# Designing a minibinder for thymidylate kinase

A lysine just beyond a glycine-rich loop marks this site on thymidylate kinase from Pelobacter propionicus.

Target sequence: MGYFITFEGIEGSGKTTQIGLLGEQLESLGYSVVMTREPGGCAISDKIRSILLDADNSSISPMTELLLYAAARAQHVSEVIIPALKQGNIVLCDRFSDATLAYQGSGRGIAREKVDTLNQLACQSLRPDLTVLIDCDVSVGLERARRRIETASGPREERFELEALEFHRSVREAYLELAHAEPQRFITVDGSGGVEEISEAIVAQVLQNRLNNTSHALL

Starting 65-residue minibinder: MTRRERKARVRRILDELPGDFDAVIELLDDDDSSDDDVATMLYRYAMFEGDATAAVLFPSMFMPR

Modelled complex:
């Protein structure tokens, strides 16, 4: 069985960039790497994603939305993740079951027990061996996103920014709570640094965790 | 800010950015769509696509309930 690494964090934390950099480093060390993401990652999961991203389907209920997300995960786990792990690959996945707890439980008012039950069914006993949480101050993450928008919002938009901060603080807090509950699975890195600095910290901790966990046989 | 003003603001922001926001644009252009419809679609883009623009815009449709 290979090694399953997931990446988590609020928007603007730099997950996509850091996944790519870790993949390159692991390949340079001789590992076979499969990079994937959720939702999506395979044809059937992409079709389920397209149902959710169709303007005609905005009326889908929060519970149906969660069930569709779980179905996409179940297919992705069965079709992509488990087979790649059985072939001895390191699988790098951008978001996984922790994101569902952080976003759906915090933002949609669905009971945590229901989210946990659906995660267990969809994951089919699969758990990440390691989760990289890229944690950053919510104001830093939002500033990075705002630079991409290049909006002329002006000084009169402080209320809009405060509402964005409150939501993203709750998501960040949910991620930190998950990390504190499973300190051996999570590597938490400070996402406020530069791209190369964060990448070096991630690589160092991934390699150190491999040395401390002989049951996973990563070299 | 009125519903119409919020939708117009989000529409102007999206017009200035590269990206694929087709479902959000369709809802913004639909006079019958509610703020909740637009907010839900922005949430799905933020959550399911990891879209940083949608993540910034999503809370702007979040009204005290």
């Amino acid at each position: 069985m290979g090694y399953f690494i997931t990446f988590e964090g609020i928007e603007g934390s730099g997950k996509t960039t850091q996944i790519g950099l870790l993949g390159e480093q692991l390949e340079s060390l001789g590992y076979s790497v499969v990079m994937t993401r959720e939702p999506g990652g395979c044809a059937i999961s992409d079709k389920i994603r397209s149902i959710l991203l169709d303007a005609d389907n905005s009326s889908i209920s929060p519970m149906t939305e969660l069930l569709l997300y779980a179905a996409a995960r179940a297919q992705h786990v069965s079709e992509v993740i488990i087979p790649a792990l059985k072939q001895g690959n390191i699988v790098l996945c951008d978001r996984f079951s922790d994101a569902t707890l952080a976003y759906q439980g915090s933002g949609r008012g669905i009971a945590r027990e229901k989210v946990d039950t659906l995660n267990q069914l969809a994951c089919q006993s699969l758990r990440p061996d390691l989760t990289v949480l890229i944690d950053c101050d919510v104001s830093v993450g939002l500033e990075r996103a705002r630079r991409r928008i290049e909006t002329a919002s002006g000084p009169r938009e402080e209320r809009f920014e405060l509402e964005a901060l409150e939501f993203h603080r709750s998501v960040r807090e949910a991620y930190l709570e998950l990390a504190h509950a499973e300190p051996q699975r999570f590597i938490t890195v400070d996402g406020s640094g530069g791209v190369e600095e964060i990448s070096e910290a991630i690589v160092a901790q991934v390699l150190q965790n491999r040395l401390n966990n002989t049951s996973h046989a990563l070299l | 800010m009125t519903r119409r003003e919020r939708k117009a603001r989000v529409r102007r922001i999206l017009d200035e950015l590269p990206g694929d926001f087709d479902a959000v644009i369709e809802l913004l252009d639909d006079d019958d769509s509610s703020d909740d419809d637009v907010a839900t679609m922005l949430y799905r883009y933020a959550m399911f696509e990891g879209d940083a623009t949608a993540a910034v815009l999503f809370p702007s449709m979040f009204m005290p309930r």

The structures here are modelled, so read every effect on binding as a prediction, not a measurement.

## Trial 1

What do I13H, M47W and V56I do to the starting design?

Prediction: The modelled interaction gets weaker, and the starting design stays. Binder M47 originally lies against target Y69 and Y103, where tryptophan may be too bulky. The variant cannot be placed reliably, so no new contacts reveal which substitution is responsible.

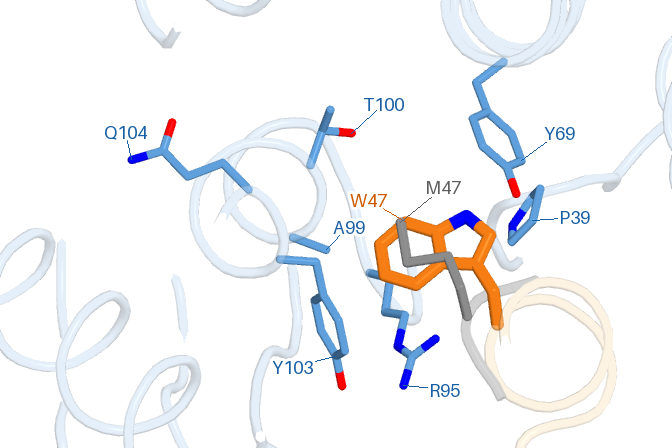
M47W near target Y69 and Y103, with the old side chain gray, the new one orange and target residues blue. Dashes in these pictures mark polar contacts in a single prediction; some don't hold up in repeat predictions, and the text doesn't count them.

## Trial 2

How does the starting design respond to A23G and A55H?

Prediction: The pair is predicted to be neutral and is not kept. Glycine loosens binder position 23 from target D54 and A55. Binder H55 reaches target F167 but gives up alanine's contact with target E11 and its backbone hydrogen bond to target H168. Gains and losses may cancel.

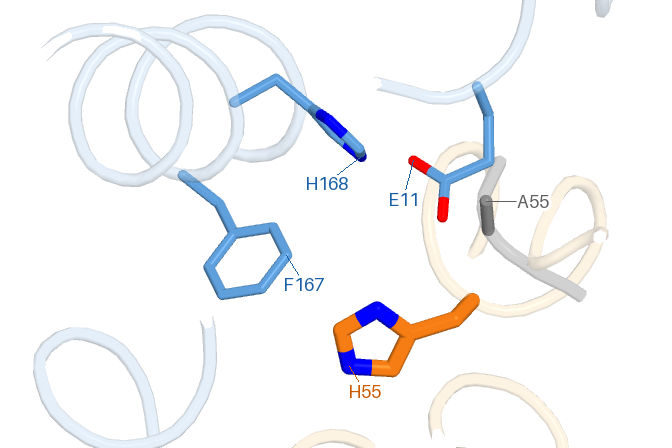
A55H beside target E11, F167 and H168.

## Trial 3

What follows from I13H, L17S and M47V?

Prediction: Predicted affinity falls, leaving the starting design in place. Serine removes a hydrophobic side chain that meets target I149, and valine may be too short to reach target Y69 and Y103. No dependable pose emerges, and I13H, shared with trial 1, could also be responsible.

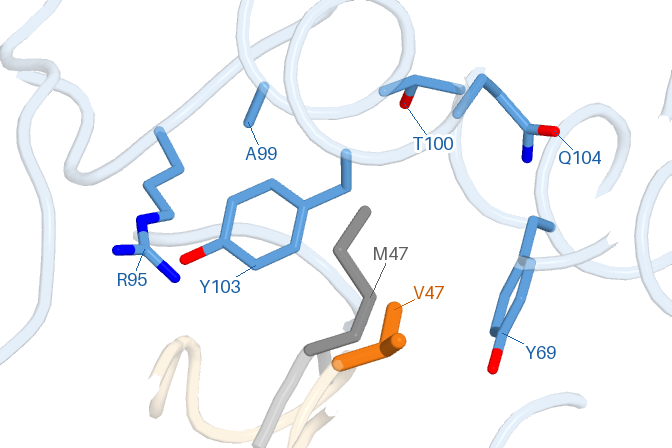
M47V near target Y69, R95 and Y103.

## Trial 4

What happens with A55H, F58H and P59L in the binder's fourth helix?

Prediction: This variant is expected to be a stronger binder and becomes the best design so far. The pose shifts: binder H55 meets target Y103 and F167, and binder L59 also meets F167, which binder position 58 leaves. Replacing proline may steady the helix, although no substitution is tested alone.

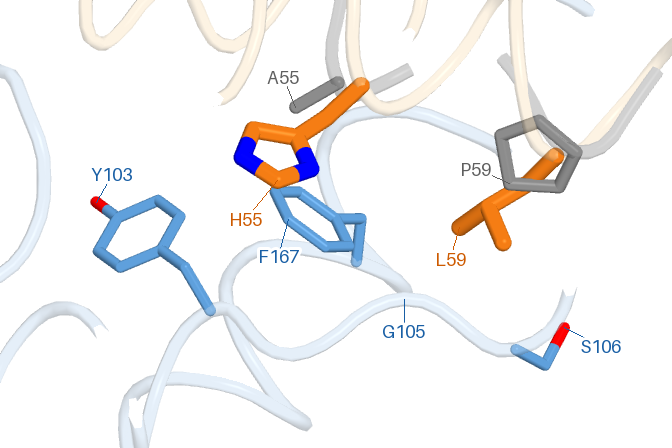
A55H and P59L near target Y103 and F167, with the old binder laid onto the new pose.

## Trial 5

What does adding G50D and S60L do?

Prediction: Predicted affinity rises, and both carry forward. Neither new side chain holds a lasting contact, and binder position 50 loses its backbone hydrogen bond to target R95. The benefit may come indirectly from another shift in pose, which brings binder I13 against target I149 and lets binder Y43 hydrogen-bond to the backbone of target Y103.

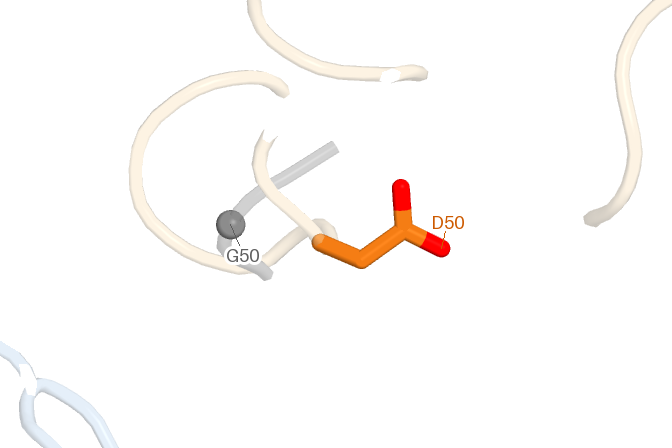
G50D with the old binder laid onto the new pose and no target residue close enough to draw.

## Trial 6

How do K7R, A23G and P64V affect the design?

Prediction: The set is predicted to be beneficial and is kept. Binder positions 7 and 64 make no sustained contact before or after, while binder G23 only grazes target L53 and A55. Elsewhere, binder H58 gains a hydrogen bond to target H168. Contacts at the substituted positions do not explain the gain.

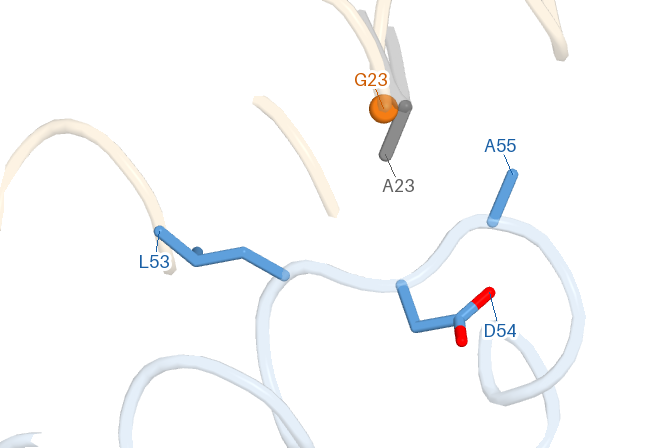
A23G beside target L53, D54 and A55.

## Trial 7

What comes of D30N, H55S and L59Q?

Prediction: Predicted affinity holds about level, so none is kept. Binder S55 preserves histidine's hydrogen bond to the backbone of target G141. Binder Q59, like leucine, rests against target L142 and F160, suggesting that its methylene groups can do similar work. Binder position 30 stays unengaged.

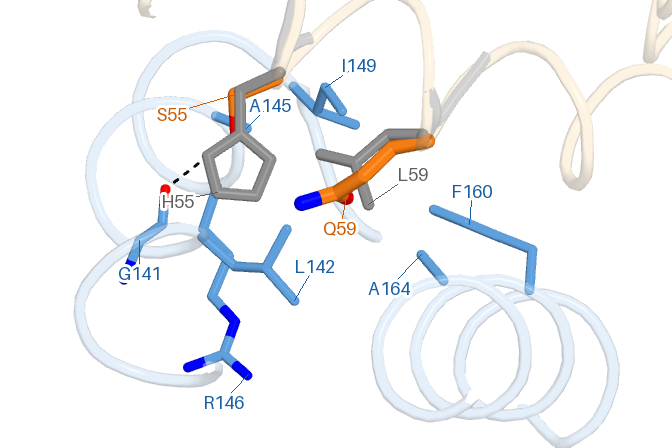
L59Q and H55S among target G141, L142, A145 and F160.

## Trial 8

How does the design fare with R9I, Y43E and H58Y?

Prediction: The modelled interaction gets weaker, and the set is dropped. Binder I9 cannot keep arginine's salt bridge to target E157. Binder E43 loses tyrosine's hydrogen bond to target Q104 and its contact with target R108. Binder Y58 reaches target E11 and Y103 but no longer hydrogen-bonds to target H168. These polar losses may add up.

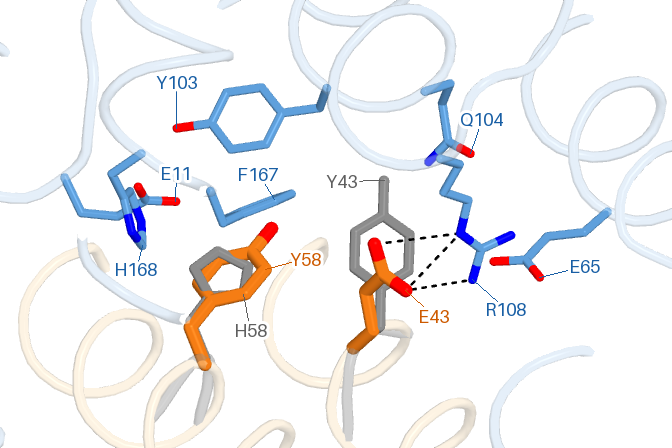
H58Y and Y43E with target Y103, Q104, R108 and H168.

## Trial 9

What if H55A and H58Q replace both binder histidines?

Prediction: The change is predicted to be neutral, and the histidines stay. Binder A55 loses touch with target G141 and A145, while binder Q58 retains the hydrogen bond to target H168. Glutamine's amide plausibly stands in for histidine, and new binder backbone bonds to target R37 and R95 may compensate too.

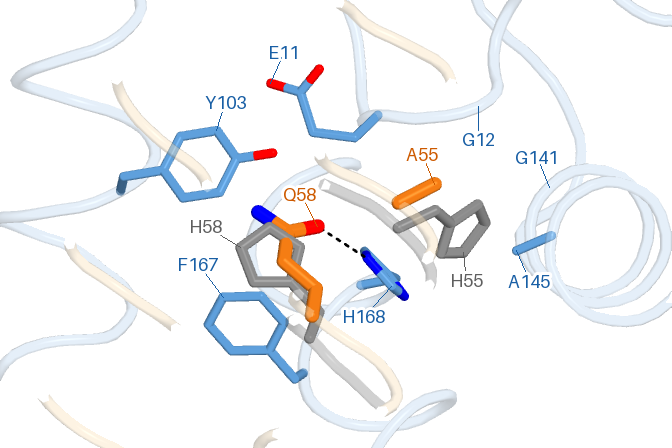
H55A and H58Q near target E11, G141, F167 and H168.

## Trial 10

What is the effect of I13R, D51Y and A52Q?

Prediction: Predicted affinity falls sharply, and all three are discarded. Binder Y51 trades aspartate's salt bridge with target K15 for a hydrogen bond to its backbone. Binder R13 keeps target I149 but loses target A152 and S153, while binder Q52 still meets target R148. The missing charge pair is a plausible cause, though not an isolated one.

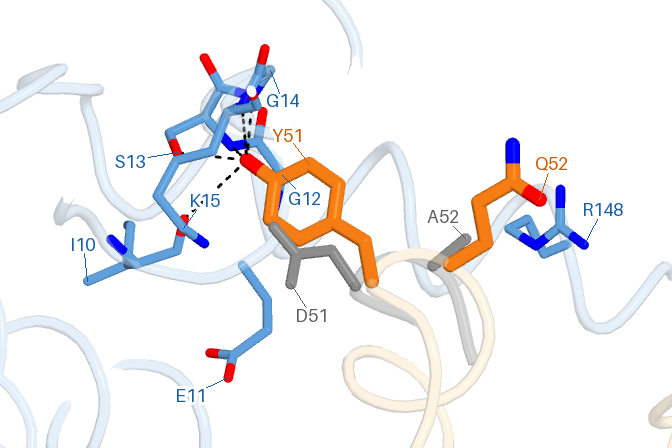
D51Y and A52Q beside target E11, G14, K15 and R148.

## Trial 11

Where do T40S, D51N and F62Y lead?

Prediction: The variant is expected to be a weaker binder and is set aside. Uncharged binder N51 forfeits the salt bridge to target K15. Binder Y62 keeps phenylalanine's packing partners but loses its backbone hydrogen bond to target R159. Either loss could matter, whereas binder position 40 is peripheral both before and after.

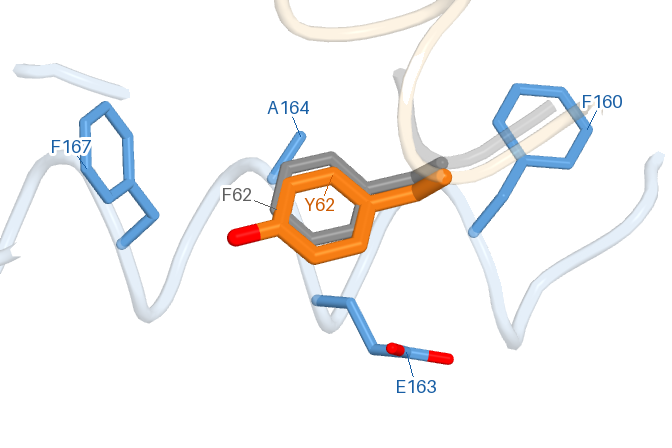
F62Y against target F160, E163, A164 and F167.

## Trial 12

What if D51N and F62Y come with M63Q instead?

Prediction: This combination is predicted to be strongly deleterious and is not kept. The bonds to target K15 and R159 vanish again, and binder Y62 also leaves target F167. Binder Q63 still touches target F160, but binder L59 no longer does. The larger drop suggests that glutamine suits this hydrophobic patch less than methionine, at least in this combination.

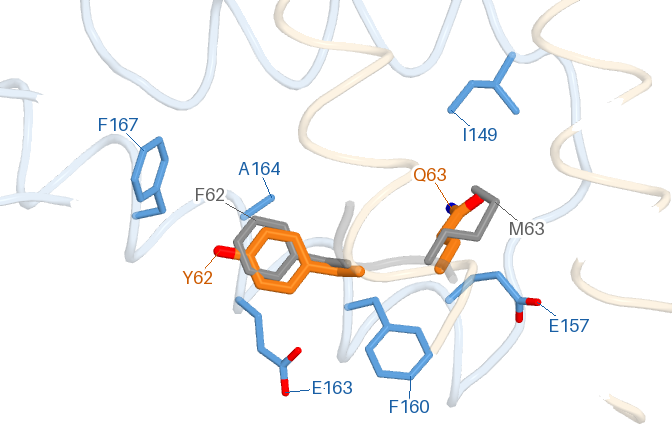
F62Y and M63Q near target F160, A164 and F167.

## Trial 13

What do T40V and H55F change?

Prediction: The modelled interaction stays about as strong, and the best design so far stands. Binder V40 settles against target R108. Binder F55 adds contacts with target L142 and H168 but cannot hydrogen-bond to target G141, so extra packing may simply offset the lost bond.

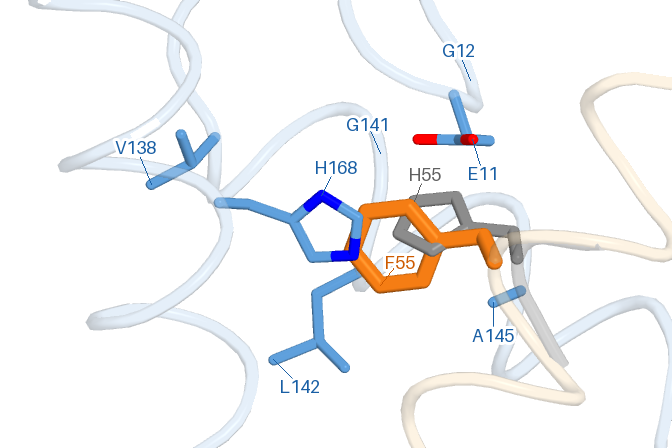
H55F among target E11, G141, L142, A145 and H168.

## Trial 14

How do G23L, Y45F and H55N play out?

Prediction: Predicted affinity falls, so none carries forward. Binder L23 only brushes the target, binder F45 still meets target L53, and binder N55 keeps the hydrogen bond to target G141. These similar contacts explain little. Leucine might nudge the second helix, since binder E26 loses touch with target A55.

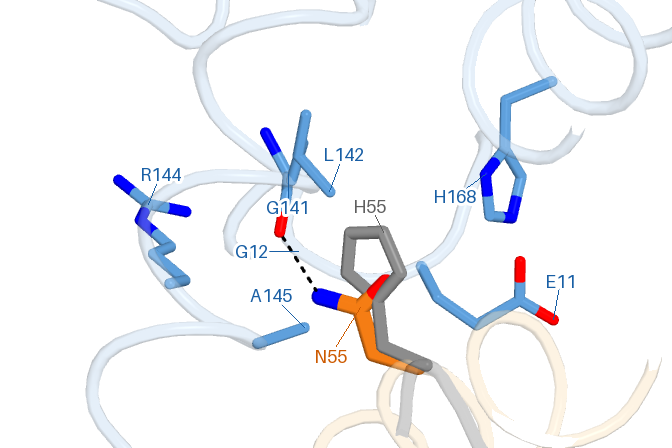
H55N near target E11, G141 and A145.

## Trial 15

What results from R9Q, D37Q and L59M?

Prediction: The variant is expected to bind about equally well and is not adopted. Binder Q9 loses arginine's contacts, including the salt bridge to target E157, while binder Q37 gains a hydrogen bond to target S58. Binder M59 stays against target L142 and A145. That salt bridge therefore seems dispensable or open to compensation.

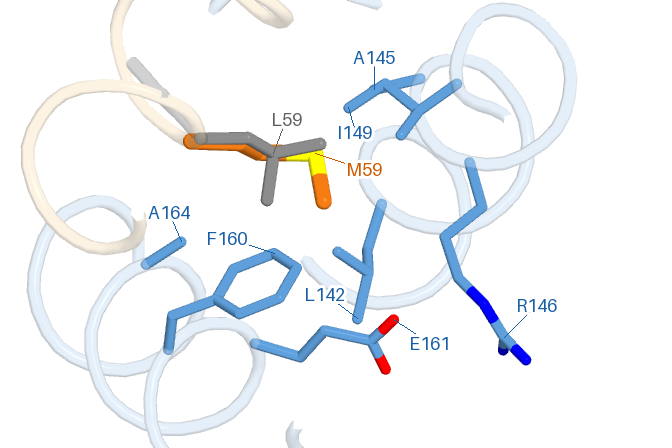
L59M among target L142, A145, I149 and F160.

## What this target wants

The best design overall comes from trial 6 and is predicted to bind far more strongly than the start. It carries K7R, A23G, G50D, A55H, F58H, P59L, S60L and P64V.

Final sequence: MTRRERRARVRRILDELPGDFDGVIELLDDDDSSDDDVATMLYRYAMFEDDATAHVLHLLMFMVR

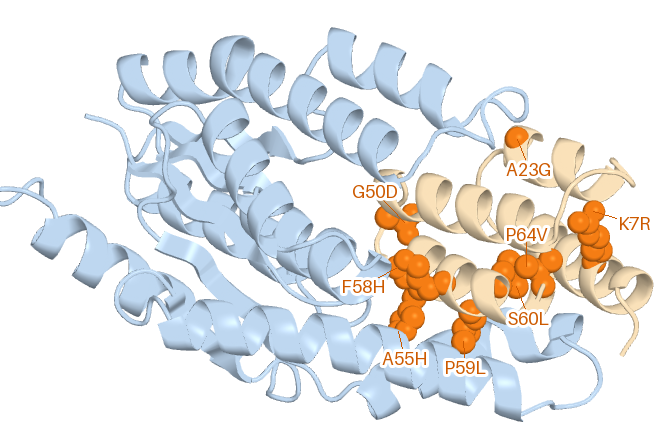
The whole final complex, with the target pale blue, the binder pale orange and side chains that differ from the start as orange spheres.

In the binder's third helix, the predictions favor methionine at 47 against target P39 and Y69, and tyrosine at 43 bonding to target Q104. Binder F48 supplies hydrophobic packing and binder R44 pairs with target E65, though neither is varied.

In the fourth helix, they favor a negative charge at binder position 51 facing target K15, a hydrogen-bonding side chain at 58 for target H168, and hydrophobic binder F62 and M63 against target F160. Binder position 55 appears tolerant, and 59 accepts leucine, methionine or glutamine.

The predictions disfavor sets that remove the charge at binder 51, put tryptophan or valine at 47, or make 13, 62 or 63 more polar. Because every trial combines substitutions, each single-position preference remains an inference.